# Shaping a minibinder against CueR

The starting design was a 78-residue minibinder that rested its third and fourth helices, and the loop between them, against CueR, a helix-turn-helix transcriptional regulator from Rhodobacterales. All structures and binding effects described here were computed, not measured.

Target sequence: MNIGEVSKKAALPAKTIRYYEDIGLITPLRDPNGYRCFRDADMHKLAFLGRARTLGFTIEDCRALLALWNDQSRASADVRSIAKEHLAQVEKKISDLQEIRDTLSHLVRECVGDERPDCPILKSLEEFPSREHA

Starting binder sequence: GKSPAQELLDEAKAIAKKGDEKSIEKAAELMIELAKKYPEDITDEALDFKLALLEKLFNSYDYDLFDEMMDAFEANNQ

Co-folded model of the target and the binder:
Amino acid sequence: MNIGEVSKKAALPAKTIRYYEDIGLITPLRDPNGYRCFRDADMHKLAFLGRARTLGFTIEDCRALLALWNDQSRASADVRSIAKEHLAQVEKKISDLQEIRDTLSHLVRECVGDERPDCPILKSLEEFPSREHA
Amino acid sequence: GKSPAQELLDEAKAIAKKGDEKSIEKAAELMIELAKKYPEDITDEALDFKLALLEKLFNSYDYDLFDEMMDAFEANNQ
Repeated sequence: MNIGEVSKKAALPAKTIRYYEDIGLITPLRDPNGYRCFRDADMHKLAFLGRARTLGFTIEDCRALLALWNDQSRASADVRSIAKEHLAQVEKKISDLQEIRDTLSHLVRECVGDERPDCPILKSLEEFPSREHA
Repeated sequence: GKSPAQELLDEAKAIAKKGDEKSIEKAAELMIELAKKYPEDITDEALDFKLALLEKLFNSYDYDLFDEMMDAFEANNQ
């Protein structure tokens, strides 16, 4: 498969696939003309990486997971540990987003949506520093 | 003295040390400028730093800057 074909099948942009090659996550063959040639194993790695990124794993995590997947002698406890740590981070983000949703729901319910100058939504935003980071 | 490309690289590295999203984005913009203005002066040091920034942009899902940086360096290396 050429890069265009594997891009469609793995649902990954060609730039992302080239990046994965640049950092050593995949190593496609080269045909006699110098074009990248992807085997079924390469396609499966790309699909694996795409799914891992959808779950929010960093490139560092993806590298560790891919190495464990390729090494049949590795214990599943190592994979579970990586996933469990990531799950805790995701659960924290969900909790933070639920607080944001609750605050916005409250502000929307209190905002009449007329031309009054004291909009609760704008007042609440005035009270949060613009330099706040996630 | 330092070349203009090396000055941009040193500035980008200094800004990126802060580590926050805005500093990484500004460092990436400097590296895109480096690749566009000084394509014949891209060093291995610059390529290594480009990869470090690309990882941060990719991990944070900043695909607009990621794509722009990939384009800027690929147009000069391919």

Target residues are labelled "CueR" or "target"; all others belong to the binder. L54, F58, F66 and M70 gathered around CueR Y19, and F58 also reached target T16, Y20, R53 and I59. N59 and Y61 hydrogen-bonded to the target's backbone, while D71 and E74 formed salt bridges with CueR K15 and R18, respectively. Each step edited the best design so far, called the working design.

## Helix 3 and the adjoining loop

Step 1 made the edit N59L. With it in place, the binder was predicted to fall far short of the working design. N59 had packed against CueR T58 and I59 and hydrogen-bonded to the latter's backbone. The variant could not be placed reliably on the target, perhaps because a leucine side chain, though similar in size, cannot form that bond.

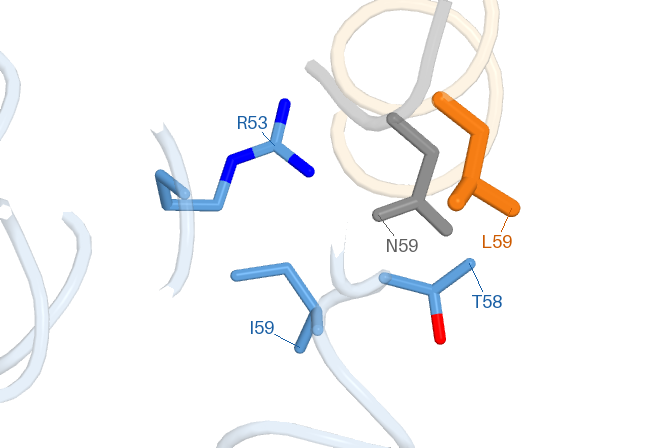
N59L laid onto the earlier design's pose, with the old side chain gray, the new one orange, and target R53, T58 and I59 blue. The close-ups each come from a single predicted structure, whose polar contacts are dashed; the text follows the consensus of the predictions, so the two can differ.

Step 2 set E55N against the working design, and the predicted advantage went to the working design. Asparagine kept a backbone hydrogen bond with CueR Y19, and both it and N59 gained hydrogen bonds to target E60. However, position 55 no longer packed on CueR I59, nor M70 on CueR K15. The new polar contacts apparently did not repay the lost packing.

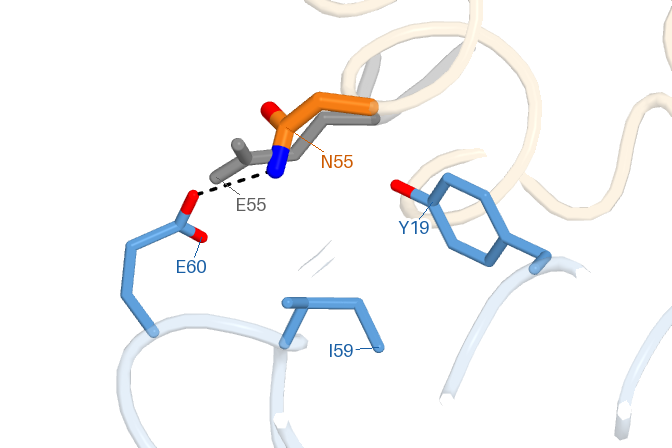
E55N beside target Y19, I59 and E60.

Step 3, Y61D in the loop, brought a steep decline in computed affinity. Tyrosine had lain against CueR R53 and hydrogen-bonded to its backbone. Aspartate made a salt bridge to that arginine instead, and Y63 gained a hydrogen bond to it, while M70 lost contact with target K15. Matching the arginine's charge seemed a poor substitute for covering it with a ring.

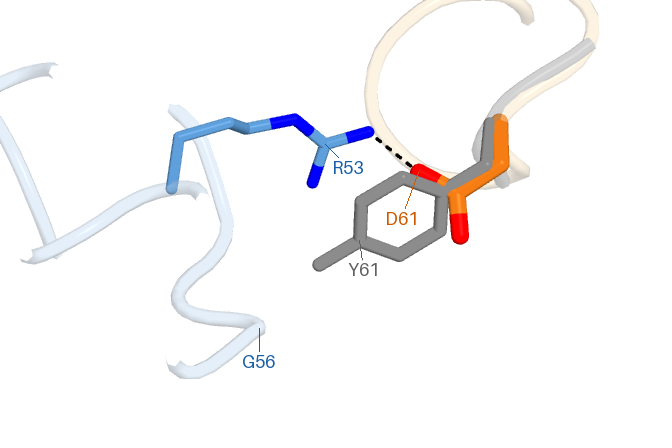
Y61D with target R53 and G56.

With L51K in place at step 4, the binder outperformed the working design in predicted binding, and the edit was carried forward. Leucine had only grazed CueR D22 and I23, and lysine made no lasting target contact, so the contacts did not explain the gain. A positive charge may simply have suited the neighbourhood of the acidic target D22.

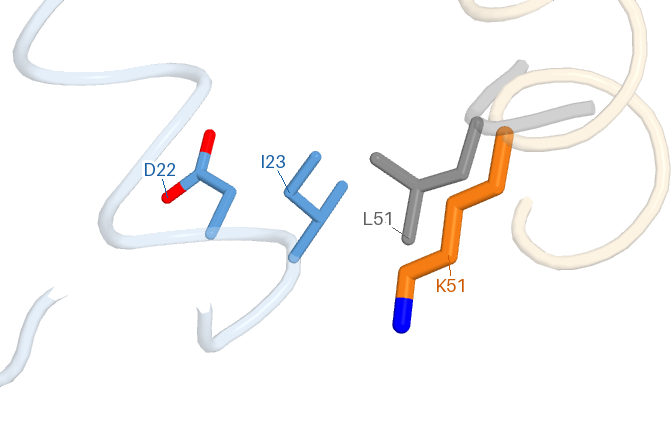
L51K near target D22 and I23.

## The hydrophobic centre and its borders

Step 5 compared E55V plus F58N with the working design, which held a large advantage in modelled binding. E55 had packed on CueR I59, and F58 had spanned target T16, Y19, Y20, R53 and I59. No dependable bound arrangement emerged. A small amide probably could not replace the ring in that largely nonpolar site, although the valine may have contributed.

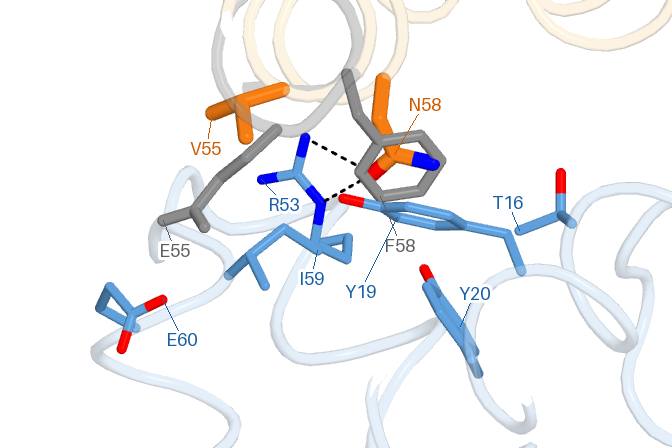
F58N and E55V among target T16, Y19, Y20, R53, I59 and E60.

For step 6, E55D with E74G, predicted affinity declined. The shorter acid traded packing on CueR I59 for a hydrogen bond to target Y19. Glycine removed the salt bridge to CueR R18, along with a close approach to the like-charged target D22. New packing of N59 on CueR I59 and M70 on CueR R18 seemingly did not compensate, and neither edit could be singled out.

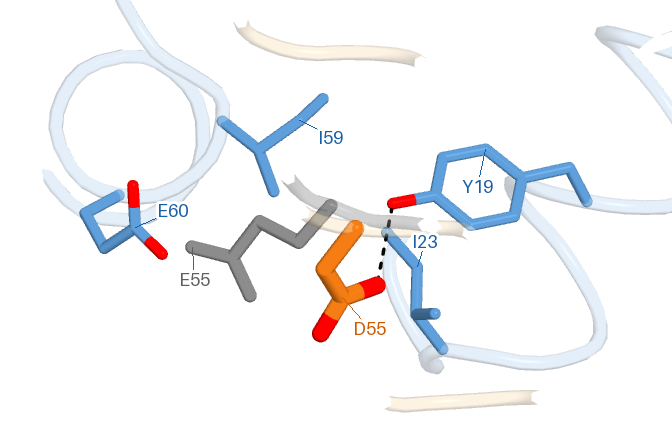
E55D with target Y19, I23, I59 and E60.

With L54Y and F66V installed in step 7, the binder was expected to underperform the working design by a wide margin. Both original residues had pressed against CueR Y19, and the variant's position on the target was uncertain. Enlarging one while shrinking the other plausibly spoiled the fit around that ring.

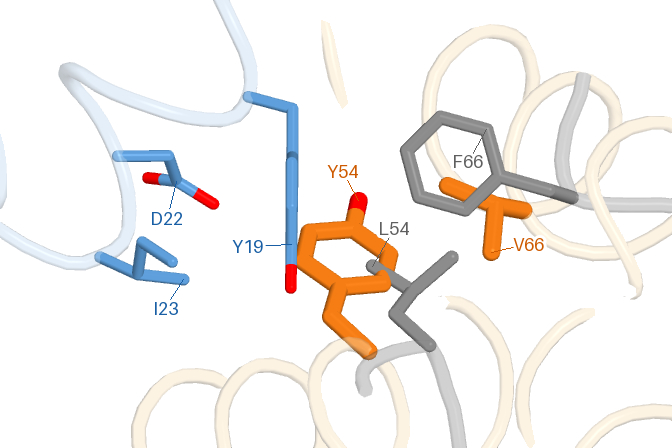
L54Y and F66V near target Y19, D22 and I23.

Step 8 weighed E55M plus D71Y against the working design, and the binding prediction strongly favored the working design. No convincing complex was found. Tyrosine could not preserve the salt bridge from D71 to CueR K15, a likely cost, but its effect was inseparable from that of replacing E55 beside target I59.

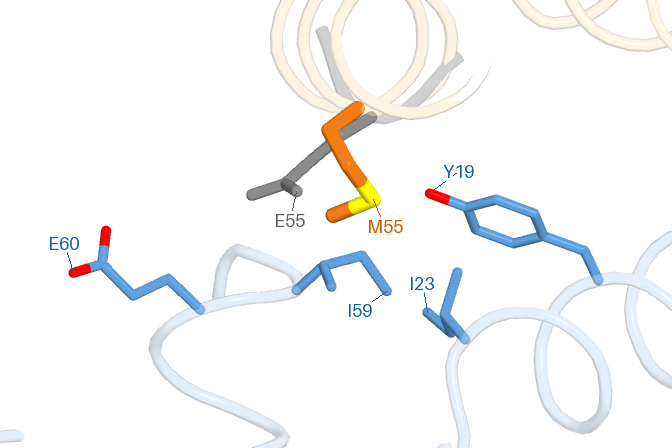
E55M laid onto the earlier design's pose, with target Y19, I23, I59 and E60.

Step 9 combined E55G and F58M. Computed affinity improved, and both edits joined L51K in the working design. Glycine gave up packing on CueR I59 and made a backbone hydrogen bond with target Y19. Methionine no longer packed on CueR T16 or R53, but kept a backbone hydrogen bond with the latter and still lay against target Y19, Y20 and I59.

K51 now packed against CueR D22 and I23 and formed its own backbone hydrogen bond with target Y19. Removing one side chain and making another more flexible may have let helix 3 settle more snugly, though neither edit was tested alone.

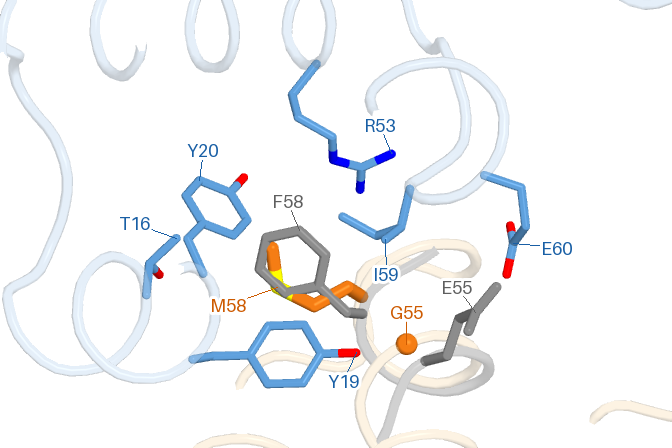
F58M and E55G among target T16, Y19, Y20, R53, I59 and E60.

## The acidic side of helix 4

With D67S in place at step 10, the binder roughly matched the working design in predicted binding, and D67 was retained. Aspartate had packed against CueR K15, whereas serine hydrogen-bonded to it. Either small polar residue appeared adequate beside this lysine.

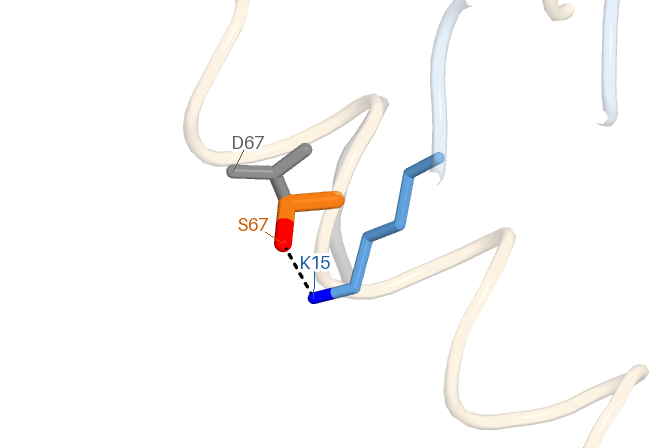
D67S beside target K15.

Step 11 tested E74V against the working design, which kept a large predicted advantage. Glutamate had both packed against CueR R18 and formed a salt bridge with it; valine made no persistent contact with the target. Reach and negative charge probably mattered here, consistent with the decline when E74G was among the edits.

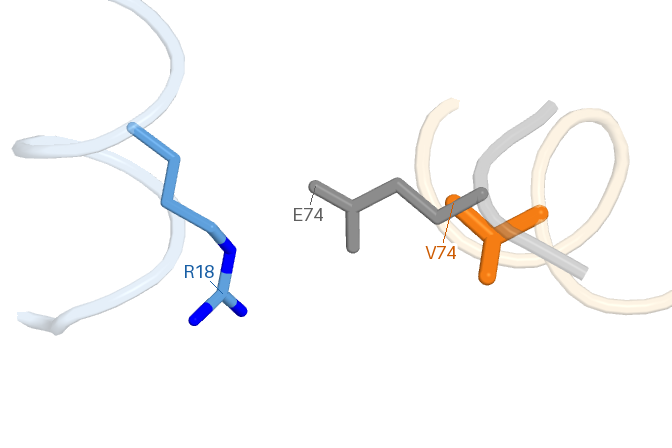
E74V beside target R18.

## Helices 3 and 4 around CueR Y19 and K15

Step 12, L54H, produced a sharp drop in modelled affinity. Leucine had supplied a nonpolar surface for CueR Y19, and the variant had no well-defined binding mode. Histidine's flat, polar ring was presumably a poor match in shape, chemistry or both.

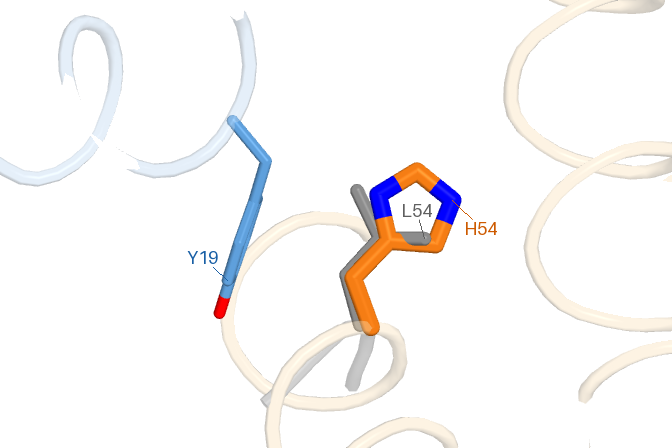
L54H beside target Y19.

Carrying L54V and D67E in step 13, the binder was predicted to underperform the working design. Valine still touched CueR Y19, and glutamate still touched CueR K15. K50 gained a salt bridge to target D22, but M70 lost its packing on target K15. These conservative changes in size may together have loosened the fit.

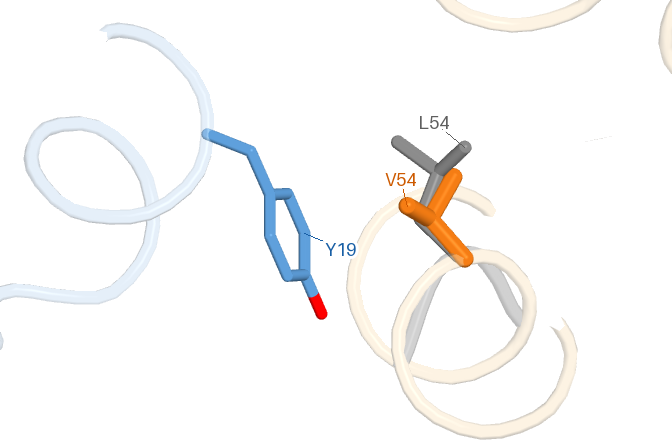
L54V beside target Y19.

Step 14 set D67P against the working design, and computed binding heavily favored the working design. D67 had leaned on CueR K15, but the variant could not be positioned with confidence. Since serine had been tolerated, the likelier cause was proline itself, which lacks the backbone amide hydrogen used in helical bonding and may have distorted helix 4.

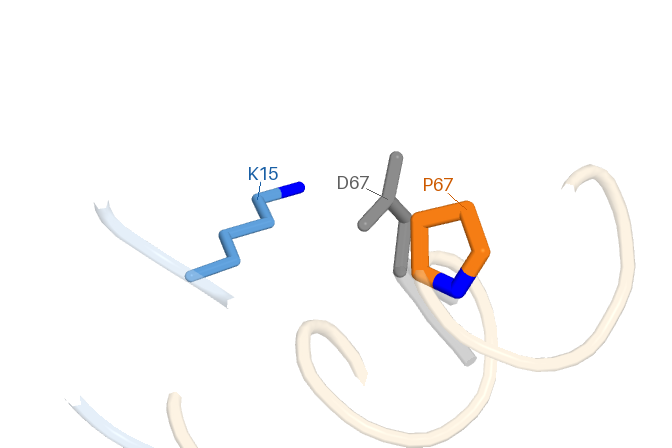
D67P beside target K15.

At step 15, L54F with Y61E, expected affinity fell greatly. The edits replaced the leucine against CueR Y19 and the loop tyrosine against CueR R53, leaving no trustworthy bound structure. Either could have been responsible, since rings at position 54 and an acid at position 61 had each accompanied large predicted losses before.

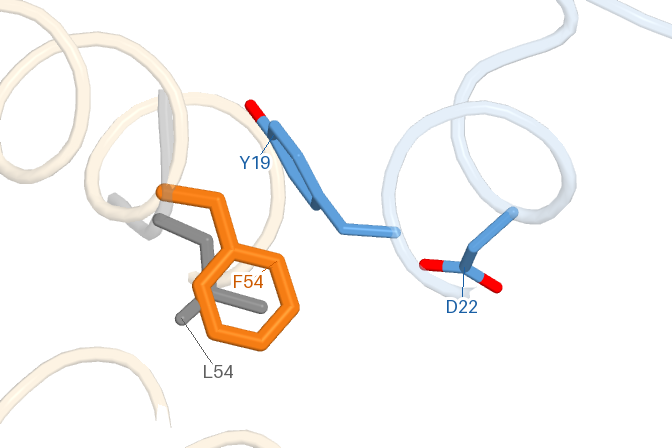
L54F near target Y19 and D22.

With F66M and M70L in place at step 16, the binder fell far behind the working design in predicted binding. F66 had covered CueR K15, T16 and Y19, and M70 had shared target K15 and Y19. Although both replacements were hydrophobic, no reliable placement emerged, suggesting that shape mattered at one or both positions.

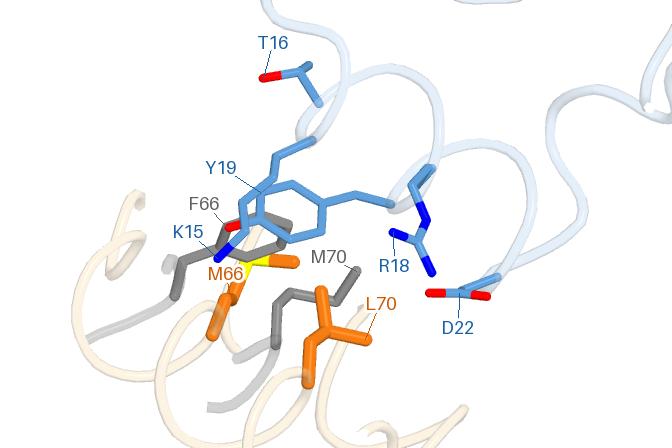
M70L and F66M among target K15, T16, R18, Y19 and D22.

## The polar contacts of helix 3

Step 17 compared K51I plus N59E with the working design, and the modelled advantage lay firmly with the working design. K51 had engaged CueR Y19, D22 and I23. N59 had packed on target T58 and hydrogen-bonded to target E60 and the backbone of target I59. The variant's bound geometry was unresolved, but both edits made the binder more negative near acidic target residues, a plausible source of repulsion.

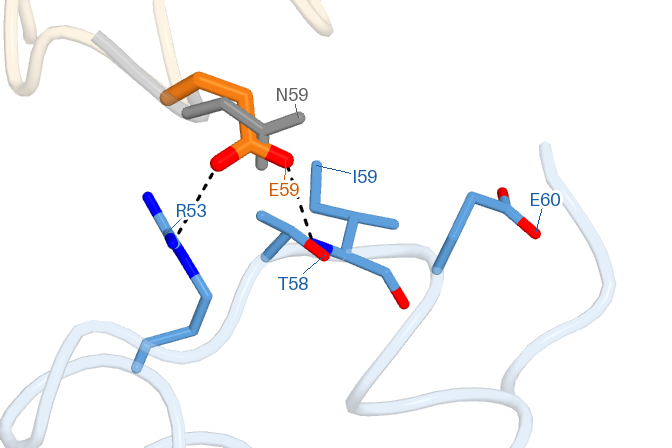
N59E with target R53, T58, I59 and E60.

Step 18 paired N59E with F66L and brought a large decline in predicted affinity. Again no credible complex emerged. Glutamate may have repelled CueR E60, and leucine may have covered target K15, T16 and Y19 less fully than phenylalanine. N59E was never tried alone, so its share remained uncertain.

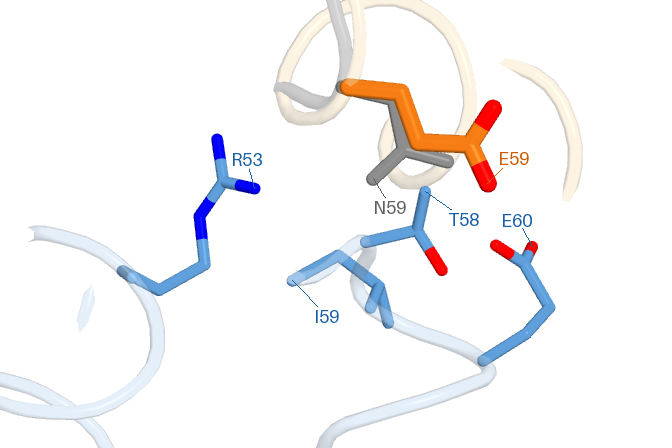
N59E laid onto the earlier design's pose, with target R53, T58, I59 and E60.

## The interface as a whole

The best design carried L51K, E55G and F58M. It was predicted to bind far better than the starting design, and its interface was modelled with confidence.

Final binder sequence: GKSPAQELLDEAKAIAKKGDEKSIEKAAELMIELAKKYPEDITDEALDFKKALLGKLMNSYDYDLFDEMMDAFEANNQ

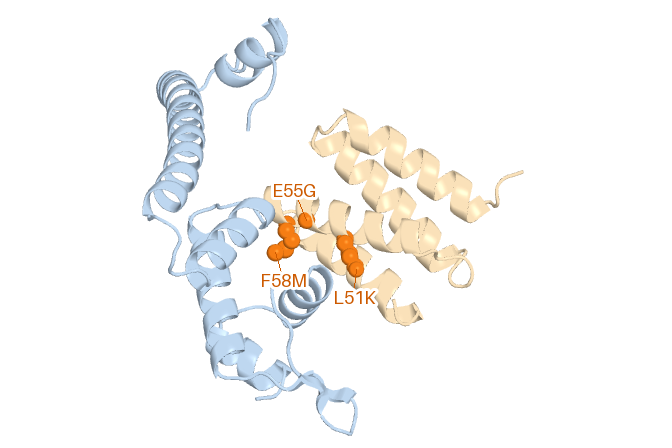
The final complex, with the target pale blue, the binder pale orange, and side chains that differ from the start as orange spheres.

The predictions favored a closely fitted hydrophobic cluster around CueR Y19, built from L54, M58, F66 and M70, with M58 also reaching target Y20 and I59. Alongside it, they favored lysine at 51 near CueR D22 and I23, and glycine at 55 when paired with methionine at 58. At the rim they preferred a neutral amide at 59 for hydrogen bonding, tyrosine at 61 against CueR R53, and glutamate at 74 for CueR R18. D71 kept its salt bridge to target K15, though its value was never isolated, and position 67 accepted aspartate or serine.

The predictions argued against leucine at 59, aspartate at 61, asparagine at 55, histidine at 54, proline at 67 and valine at 74. Less directly, paired edits counted against a small polar residue at 58, an acid at 59 facing CueR E60, and reshaping the side chains at 54, 66 and 70 that enclosed CueR Y19.